Antibody variants against a phage tail assembly chaperone-like domain-containing protein

Target sequence: MFASKSTRGFYDAEIHGVSLIPDDAIEISAEYHAELLAGESEGKIITWRDDGLPVLVDPPPPSDEVLAAVERAWRDQRLSETDGVVARHRDEQEEGSEATLAARQYSELQAYRRALRNWPESGEFPLIDHRPAAPPWLAEQTQ

Starting antibody Fv, numbered sequentially along each chain: VH: QVQLVQSGAEVKKPGSSVKVSCKASGGTFTDNFIHWVRQAPGQGLEWIGRIDPYDDFINYNQKFKGRATITADKSTSTAYMELSSLRSEDTAVYYCARGDFDVDDLLDYWGQGTLVTVSS VL: QIQLTQSPSSLSASVGDRVTITCSASSSVEDVYWYQQKPGKAPKAWIYYSDKLASGVPSRFSGSGSGTDYTLTISSLQPEDFATYYCQQYQYLPNTFGGGTKVEIK

Structure prediction before any mutation:
Amino acid sequence: MFASKSTRGFYDAEIHGVSLIPDDAIEISAEYHAELLAGESEGKIITWRDDGLPVLVDPPPPSDEVLAAVERAWRDQRLSETDGVVARHRDEQEEGSEATLAARQYSELQAYRRALRNWPESGEFPLIDHRPAAPPWLAEQTQ
Amino acid sequence: QVQLVQSGAEVKKPGSSVKVSCKASGGTFTDNFIHWVRQAPGQGLEWIGRIDPYDDFINYNQKFKGRATITADKSTSTAYMELSSLRSEDTAVYYCARGDFDVDDLLDYWGQGTLVTVSS
Amino acid sequence: QIQLTQSPSSLSASVGDRVTITCSASSSVEDVYWYQQKPGKAPKAWIYYSDKLASGVPSRFSGSGSGTDYTLTISSLQPEDFATYYCQQYQYLPNTFGGGTKVEIK
């Protein structure tokens, strides 16, 4: 098995013929080639050293634009998951029914949802460690 | 620092409509309910309704069903209350007030009030 | 709808007196709010969650109660406490206010 830095490709003399293998190619084992492909399938990137050896490296960190998009999607999902809890509470108020949430729980939910709505304008955005925290009881209401 | 500024006094004839405005400043307009409350001369407070400016969710007091219309304009941070088919008993000061979501809709900031006089 | 009955509708008291105003709900609520209104002015939030003082409210004011019976108390009435006090329930729609209690200083 051969690896070429110039073409960033892998070649097999039995399949491609010797004349089709690039001049800069170096020989690698079939086991090493399989290791490279396995790492790539797990999200690593194949890159070539100056000596022509292909190696696995971690992908570069996401851009600021990607991080912001991820955090907006996270925020939208959290709002979507709680819309039903809000709608139920509103219906109970209009019907005069005994509410499922205590008044304090509803106040905490509204504060959480307001923090979510304003997350992109927060000074902490898009830092994942500073996401608005959900009320502890909320998980029981969204299942 | 939150401030609600209402439109000026109005004199109306029976059967007409009035539209009162309430411009909010000093906070995030979409983060709280805006309530409308009226007070007839020498009388108590009467709740008309509220709007959530975030999604235009509205609750009306059934007493005003079909006569009151509450709206909000996010672009100008202004809420409106329109009352139609006016009668002399609708003579009152009309207030807007902010319902603080953090304190279960406490009416913590009030506009200065708008006197609406209905007379022939 | 929940009706709130305030008592008394008006009272006259001397500076330094202890004043108690009651608010009775037609059915149980979790809490009430209290508002102070002076003549020609908009109401001000005064007490929330039945017993918590709004910002700037003097400590001579207190609130208590649960279920259907709530009170606002002024431990030592001052001249600036001349006002009308309203209770409010917010738990059920429509929101409702008590009829008010007018406090006058002798």
């Amino acid at each position: 098995m051969f690896a070429s830095k110039s073409t960033r490709g892998f070649y097999d003399a039995e399949i491609h013929g010797v004349s089709l293998i690039p001049d800069d190619a170096i020989e690698i084992s079939a086991e090493y080639h399989a290791e490279l492909l396995a790492g790539e399938s797990e999200g690593k990137i194949i890159t070539w050293r100056d000596d022509g050896l292909p190696v696995l490296v971690d992908p570069p960190p996401p851009s600021d634009e990607v991080l912001a998009a991820v955090e907006r999607a996270w925020r939208d999902q959290r709002l979507s998951e709680t819309d039903g809890v809000v709608a139920r509470h509103r219906d109970e108020q209009e019907e005069g029914s005994e509410a499922t949430l205590a008044a304090r729980q509803y106040s905490e939910l509204q504060a959480y949802r307001r923090a979510l709505r304003n997350w992109p304008e927060s000074g902490e955005f898009p830092l994942i460690d500073h996401r608005p925290a959900a009320p502890p009881w909320l998980a029981e209401q969204t299942q | 620092q939150v401030q609600l500024v209402q439109s000026g006094a109005e004199v109306k004839k029976p059967g007409s409509s009035v539209k009162v405005s309430c411009k909010a400043s000093g906070g995030t307009f979409t983060d709280n309910f805006i309530h409308w409350v009226r007070q007839a001369p020498g009388q108590g407070l009467e709740w008309i309704g509220r709007i959530d400016p975030y999604d235009d969710f509205i609750n009306y007091n059934q007493k005003f069903k079909g006569r009151a219309t509450i709206t909000a304009d996010k672009s100008t941070s202004t809420a409106y209350m329109e009352l139609s088919s006016l009668r002399s008993e609708d003579t009152a000061v009309y207030y807007c007030a902010r319902g603080d979501f953090d304190v279960d809709d406490l009416l913590d900031y009030w506009g200065q009030g708008t006197l609406v006089t209905v007379s022939s | 709808q929940i009706q709130l009955t305030q008592s008394p509708s008006s009272l006259s008291a001397s500076v330094g007196d202890r004043v108690t105003i009651t608010c009775s709900a037609s059915s149980s609520v979790e809490d009430v709010y209290w508002y102070q209104q002076k003549p020609g002015k908009a109401p001000k939030a005064w007490i929330y969650y039945s017993d918590k003082l709004a910002s700037g409210v003097p400590s001579r004011f207190s609130g208590s109660g649960s279920g259907t019976d709530y009170t606002l108390t002024i431990s030592s009435l001052q001249p600036e406490d001349f006002a009308t006090y309203y209770c409010q329930q917010y738990q059920y729609l429509p929101n409702t206010f008590g009829g008010g209690t007018k406090v006058e200083i002798k």

All structures and binding outcomes here are computed predictions, not assay measurements.

Light Val32, in CDR-L1, has no lasting contact with the target. What would you expect light V32L to do to binding, if anything?

Result: Probably nothing. Leucine also stays clear of the target, which likely explains the similar prediction. The starting design remains the baseline.

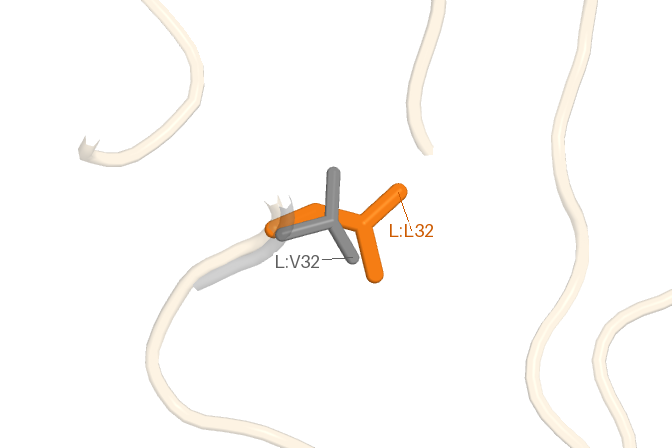
Light V32L, with the old binder overlaid on the new pose, shows the old side chain in gray and the new in orange; target residues, blue elsewhere, are too distant to appear. Dashes in these pictures mark polar contacts in a single prediction; the text counts only contacts that most of the models share.

Light Glu30 grazes target Ala102 and Ala103, while light Tyr92, in CDR-L3, has no steady partner. Would you classify binding after light E30D/Y92F as increased, decreased or unchanged?

Result: Predicted to be about unchanged. Neither conservative replacement makes consistent contact, and neither is kept.

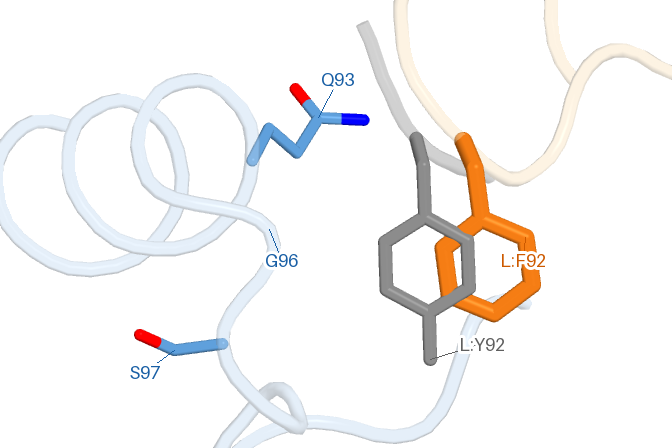
Light Y92F is shown with target Gln93, Gly96 and Ser97.

Light Leu93, next to the unengaged Tyr92, rests against target Gln93. How would light Y92N/L93V change engagement?

Result: It leaves modelled engagement similar, so the baseline stands. Valine preserves the contact, perhaps enough to compensate as heavy Asp31 loses its hydrogen bond to target Asn118 and heavy Phe101 leaves target Gln110.

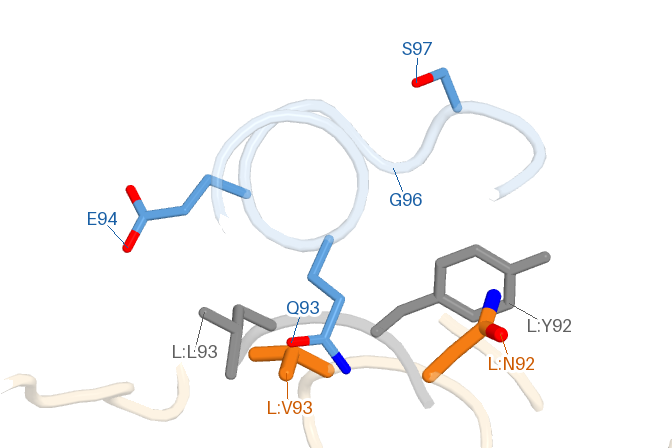
Light Y92N/L93V is shown with target Gln93, Glu94, Gly96 and Ser97.

Light Gln91 brushes target Gln93; light Val32 and the heavy CDR-H3 residues Asp100 and Asp105 lack stable contacts. Might heavy D100G/D105G with light V32L/Q91Y bind more poorly?

Result: No; it is predicted to bind better and becomes the baseline. Light Tyr91 lies against target His89, Ala99 and Ala103 and hydrogen-bonds with Gln93 and the Leu101 backbone. Light Glu30 and Tyr49 also gain contacts. The aromatic ring plausibly fills space between helix and loop, but no mutation can be credited alone.

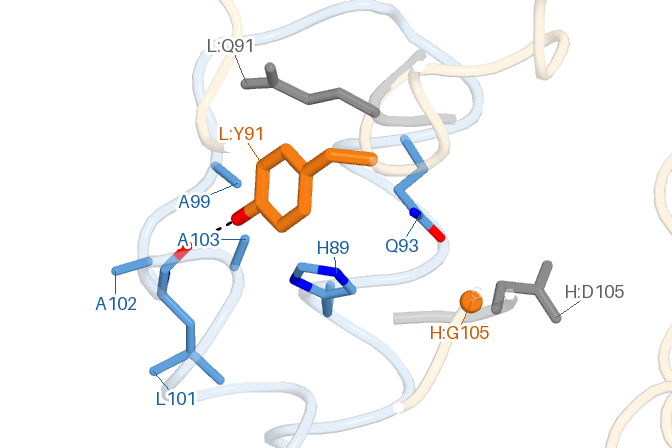
Light Q91Y and heavy D105G are shown with target His89, Gln93, Ala99, Leu101 and Ala103.

Heavy Asp31 and Phe101 engage target Arg114, and Asp31 also hydrogen-bonds to target Asn118. Light Tyr90 and Leu93 meet target Ala103 and Gln93, respectively. What would you expect from heavy D31S/F101M with light Y90E/L93I?

Result: Much weaker predicted binding, so the variant is dropped. It cannot be placed reliably on the target. Losing aromatic packing and an acid near arginine may both contribute.

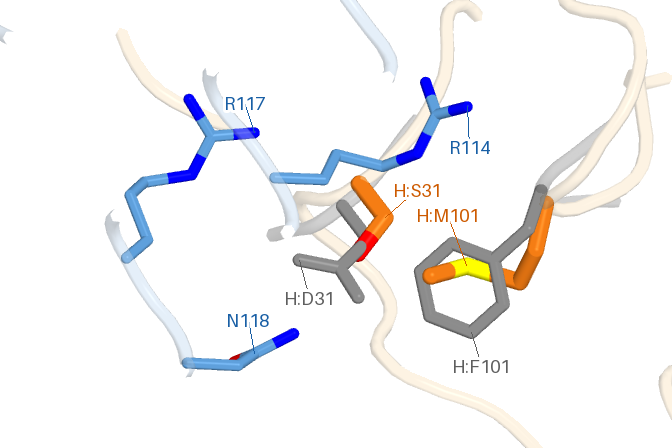
Heavy D31S/F101M is shown with target Arg114, Arg117 and Asn118.

Heavy Asn32 skims target Arg114, and heavy Phe57 leans on target Arg90. Light Glu30 meets target Ala102 and Ala103, while light Asp31 forms a salt bridge with target Arg104. Is binding increased, decreased or unchanged by heavy N32W/F57Q with light E30I/D31Q?

Result: Decreased in the prediction, and the baseline stays. No dependable arrangement emerges, so the removed salt-bridge partner and phenylalanine ring are only suspects.

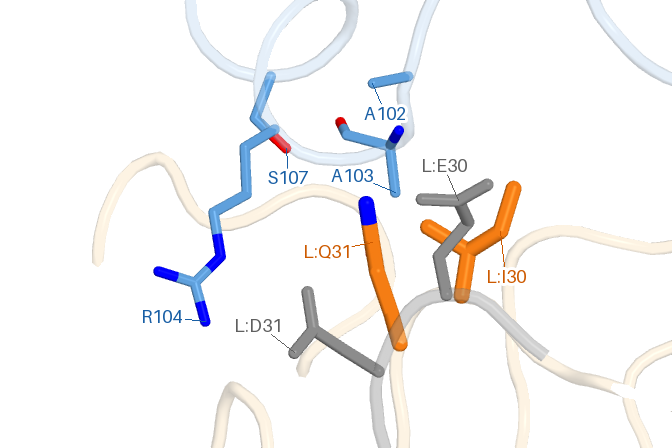
Light E30I/D31Q, overlaid on the earlier pose, is shown with target Ala102, Ala103, Arg104 and Ser107.

How would heavy F57M alone, replacing the CDR-H2 ring against target Arg90, change engagement?

Result: It greatly weakens predicted engagement and is discarded. The bound arrangement is uncertain, but a flat ring probably supports arginine better than flexible methionine does.

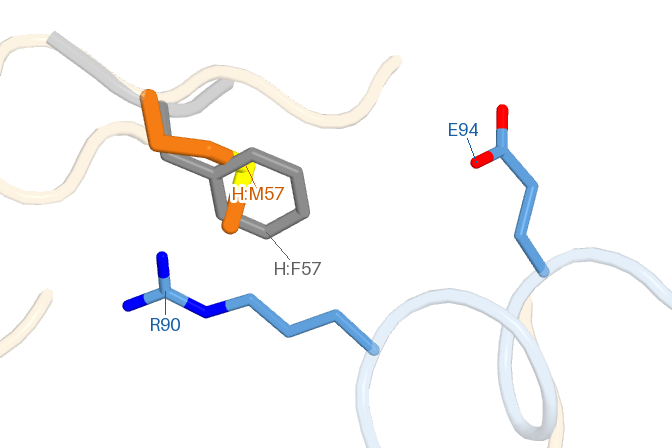
Heavy F57M is shown with target Arg90 and Glu94.

Heavy Asp55 forms a salt bridge with target Arg90, and light Tyr90 contacts target Ala103. Might heavy D55N with light Y90D bind more poorly?

Result: Yes, poorer binding is expected, and neither is kept. Heavy Asn55 scarcely reaches Arg90, while light Asp90 trades the Ala103 contact for a backbone hydrogen bond with target Gln93. The lost charge pairing and packing may outweigh gains such as a salt bridge from heavy Asp104 to target Arg114.

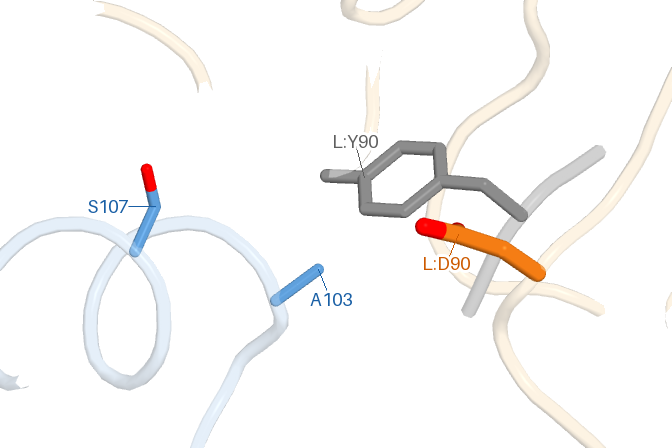
Light Y90D is shown with target Ala103 and Ser107.

Light Glu30 sits against target Ala102 and Ala103, where a loop enters a helix. What would you expect light E30N to do to binding?

Result: Probably weaken it, according to the prediction, so glutamate stays. Asparagine retains the packing and adds a hydrogen bond to the Ala103 backbone, leaving the decline unexplained by contacts.

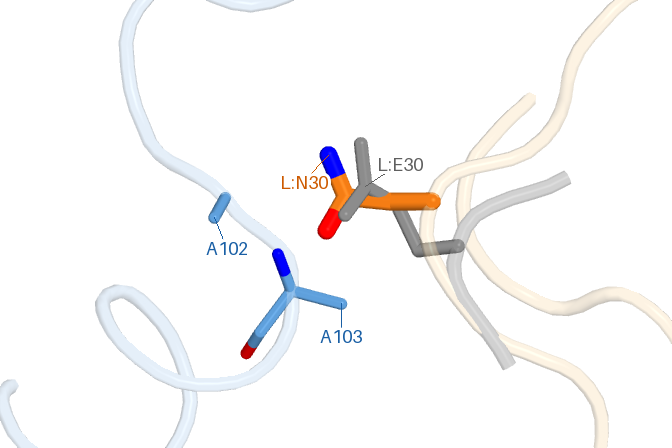
Light E30N is shown with target Ala102 and Ala103.

Heavy Phe57 still rests on target Arg90. How would you classify binding after heavy F57Y?

Result: Predicted to increase, giving a new baseline. Tyrosine keeps the Arg90 contact while also touching and hydrogen-bonding to target Glu94, a helical turn away. It likely succeeds by retaining the ring that methionine lacks and adding a hydroxyl.

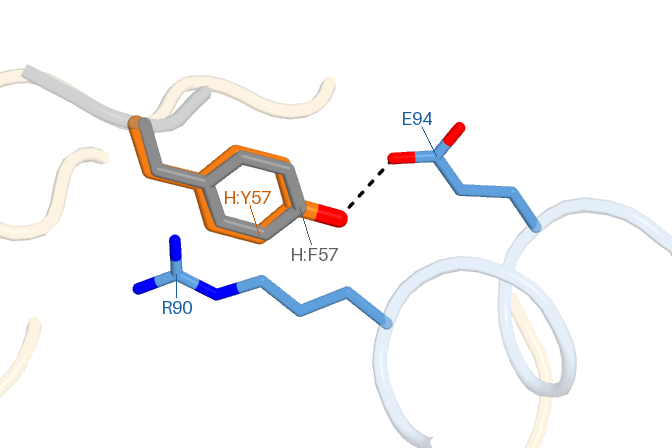
Heavy F57Y is shown with target Arg90 and Glu94.

Heavy Phe33, in CDR-H1, has no persistent contact. Light Leu93 lies against target Gln93 and Glu94, with a backbone-to-backbone hydrogen bond to Gln93. How would heavy F33D with light L93E change engagement?

Result: It strengthens computed engagement, and both mutations carry forward. The reason is unclear: heavy Asp33 remains unengaged, and light Glu93 keeps leucine's contacts but brings like charge near target Glu94. Elsewhere, light Glu30 gains target Ala99, while heavy Tyr57 loses its packing against Glu94.

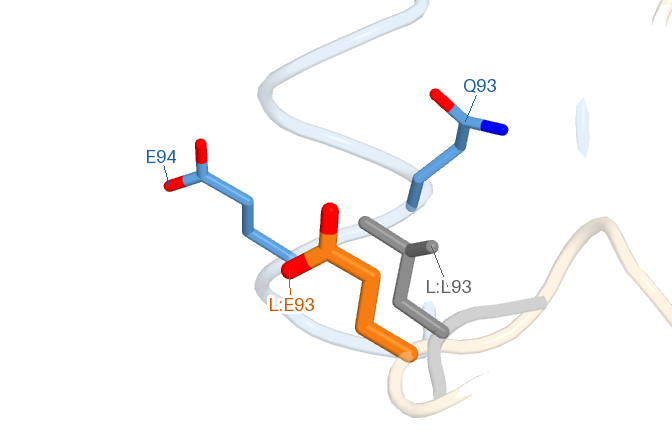
Light L93E is shown with target Gln93 and Glu94.

Light Tyr92 touches target Gly96 in the loop, and light Glu93 contacts target Gln93 and Glu94. Might light Y92F/E93L bind more poorly?

Result: No; predicted binding is similar, and the baseline holds. Phenylalanine reaches target Gly96 and Ser97. Leucine removes the like-charge pairing but loses the backbone hydrogen bond, so gains and losses may cancel.

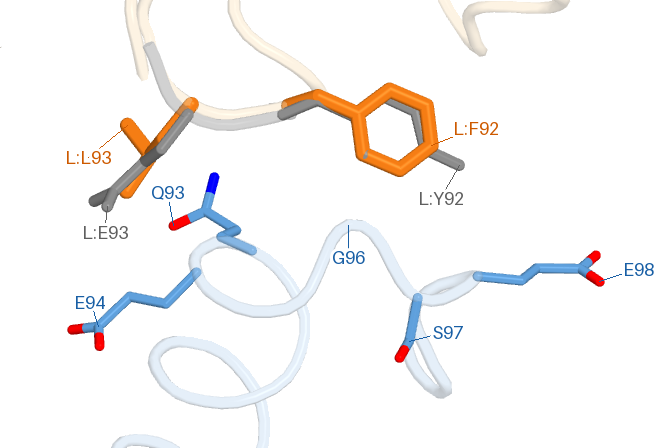
Light Y92F/E93L is shown with target Gln93, Glu94, Gly96, Ser97 and Glu98.

Light Glu93 thus remains against target Gln93 and Glu94. What would you expect light E93I to do?

Result: Probably strengthen binding; this predicted gain makes it the baseline. Isoleucine keeps the packing without the repulsion or backbone hydrogen bond, and heavy Tyr57 settles against target Glu94 again. Since leucine gives no gain alongside light Y92F, isoleucine's shape may matter beyond charge removal.

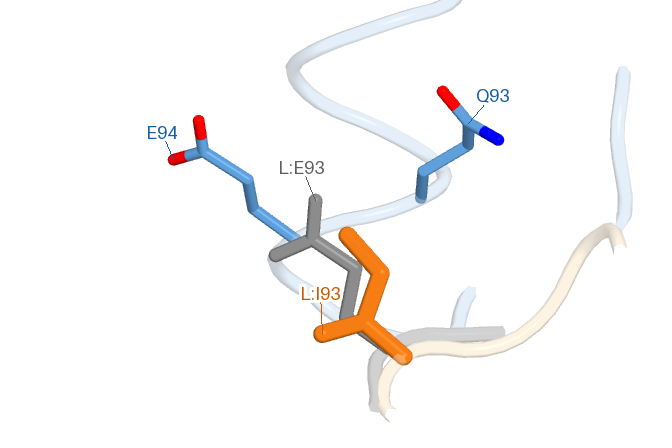
Light E93I is shown with target Gln93 and Glu94.

Heavy Asn32, in CDR-H1, makes only glancing contact with target Arg114. Is binding increased, decreased or unchanged by heavy N32K?

Result: About unchanged as modelled, so asparagine stays. Lysine lies against Arg114, but repulsion between their positive charges may offset the added contact.

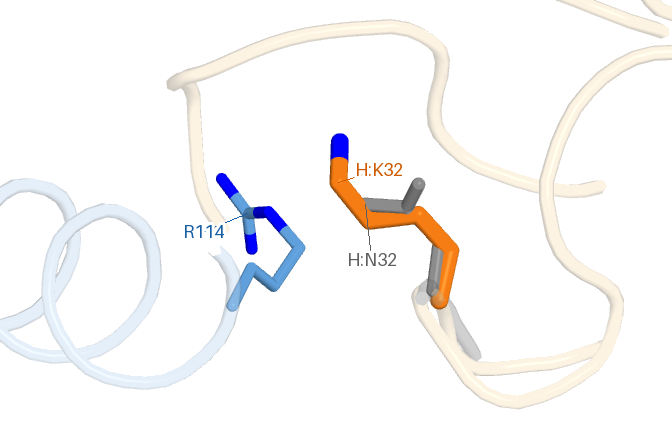
Heavy N32K is shown with target Arg114.

Heavy Tyr54, in CDR-H2, rests against target Arg117. How would heavy Y54F change engagement?

Result: It leaves predicted engagement much the same and is not adopted. Phenylalanine keeps the contact, suggesting that the hydroxyl is dispensable.

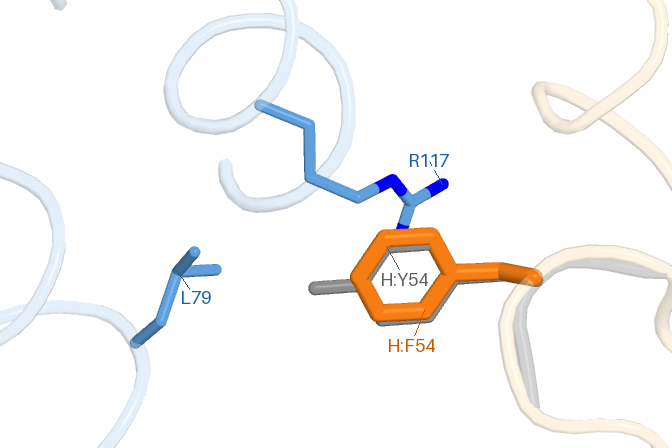
Heavy Y54F is shown with target Leu79 and Arg117.

The best design carries heavy F33D/F57Y/D100G/D105G and light V32L/Q91Y/L93I. It has a confidently modelled interface and is predicted to bind far better than the starting antibody.

Final sequence: VH: QVQLVQSGAEVKKPGSSVKVSCKASGGTFTDNDIHWVRQAPGQGLEWIGRIDPYDDYINYNQKFKGRATITADKSTSTAYMELSSLRSEDTAVYYCARGGFDVDGLLDYWGQGTLVTVSS VL: QIQLTQSPSSLSASVGDRVTITCSASSSVEDLYWYQQKPGKAPKAWIYYSDKLASGVPSRFSGSGSGTDYTLTISSLQPEDFATYYCQQYYYIPNTFGGGTKVEIK

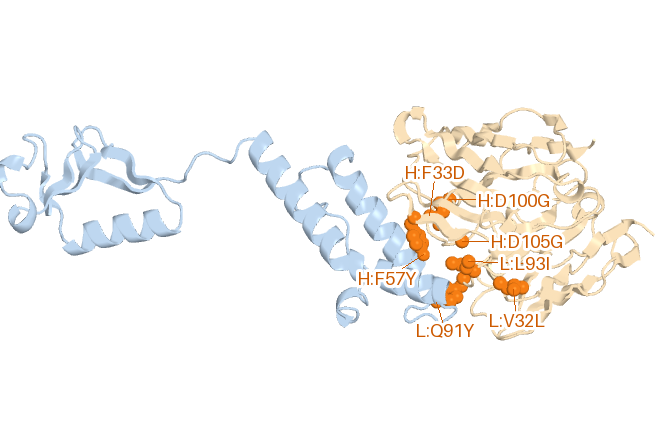
The final complex shows the target in pale blue and the binder in pale orange, with side chains that differ from the start as orange spheres.

The predictions favor acids and aromatic rings around the target's helical arginines. Heavy Asp52 and Asp55 pair with target Arg90, heavy Asp31 meets target Arg114 and Asn118, and either tyrosine or phenylalanine at heavy 54 suits target Arg117. The clearest preference is tyrosine at heavy 57, spanning target Arg90 and Glu94.

On the light chain, they favor isoleucine at 93 against target Gln93 and Glu94, and glutamate at 30 near target Ala103. Light Tyr91 engages the target's His89 helix and adjoining loop extensively, although its benefit, like that of heavy Asp33 and the CDR-H3 glycines, is seen only in combination.

The predictions argue against methionine at heavy 57 and asparagine at light 30. Less certainly, because those mutations come in groups, they also discourage replacing light Tyr90 with an acid or removing acids that face the target's arginines.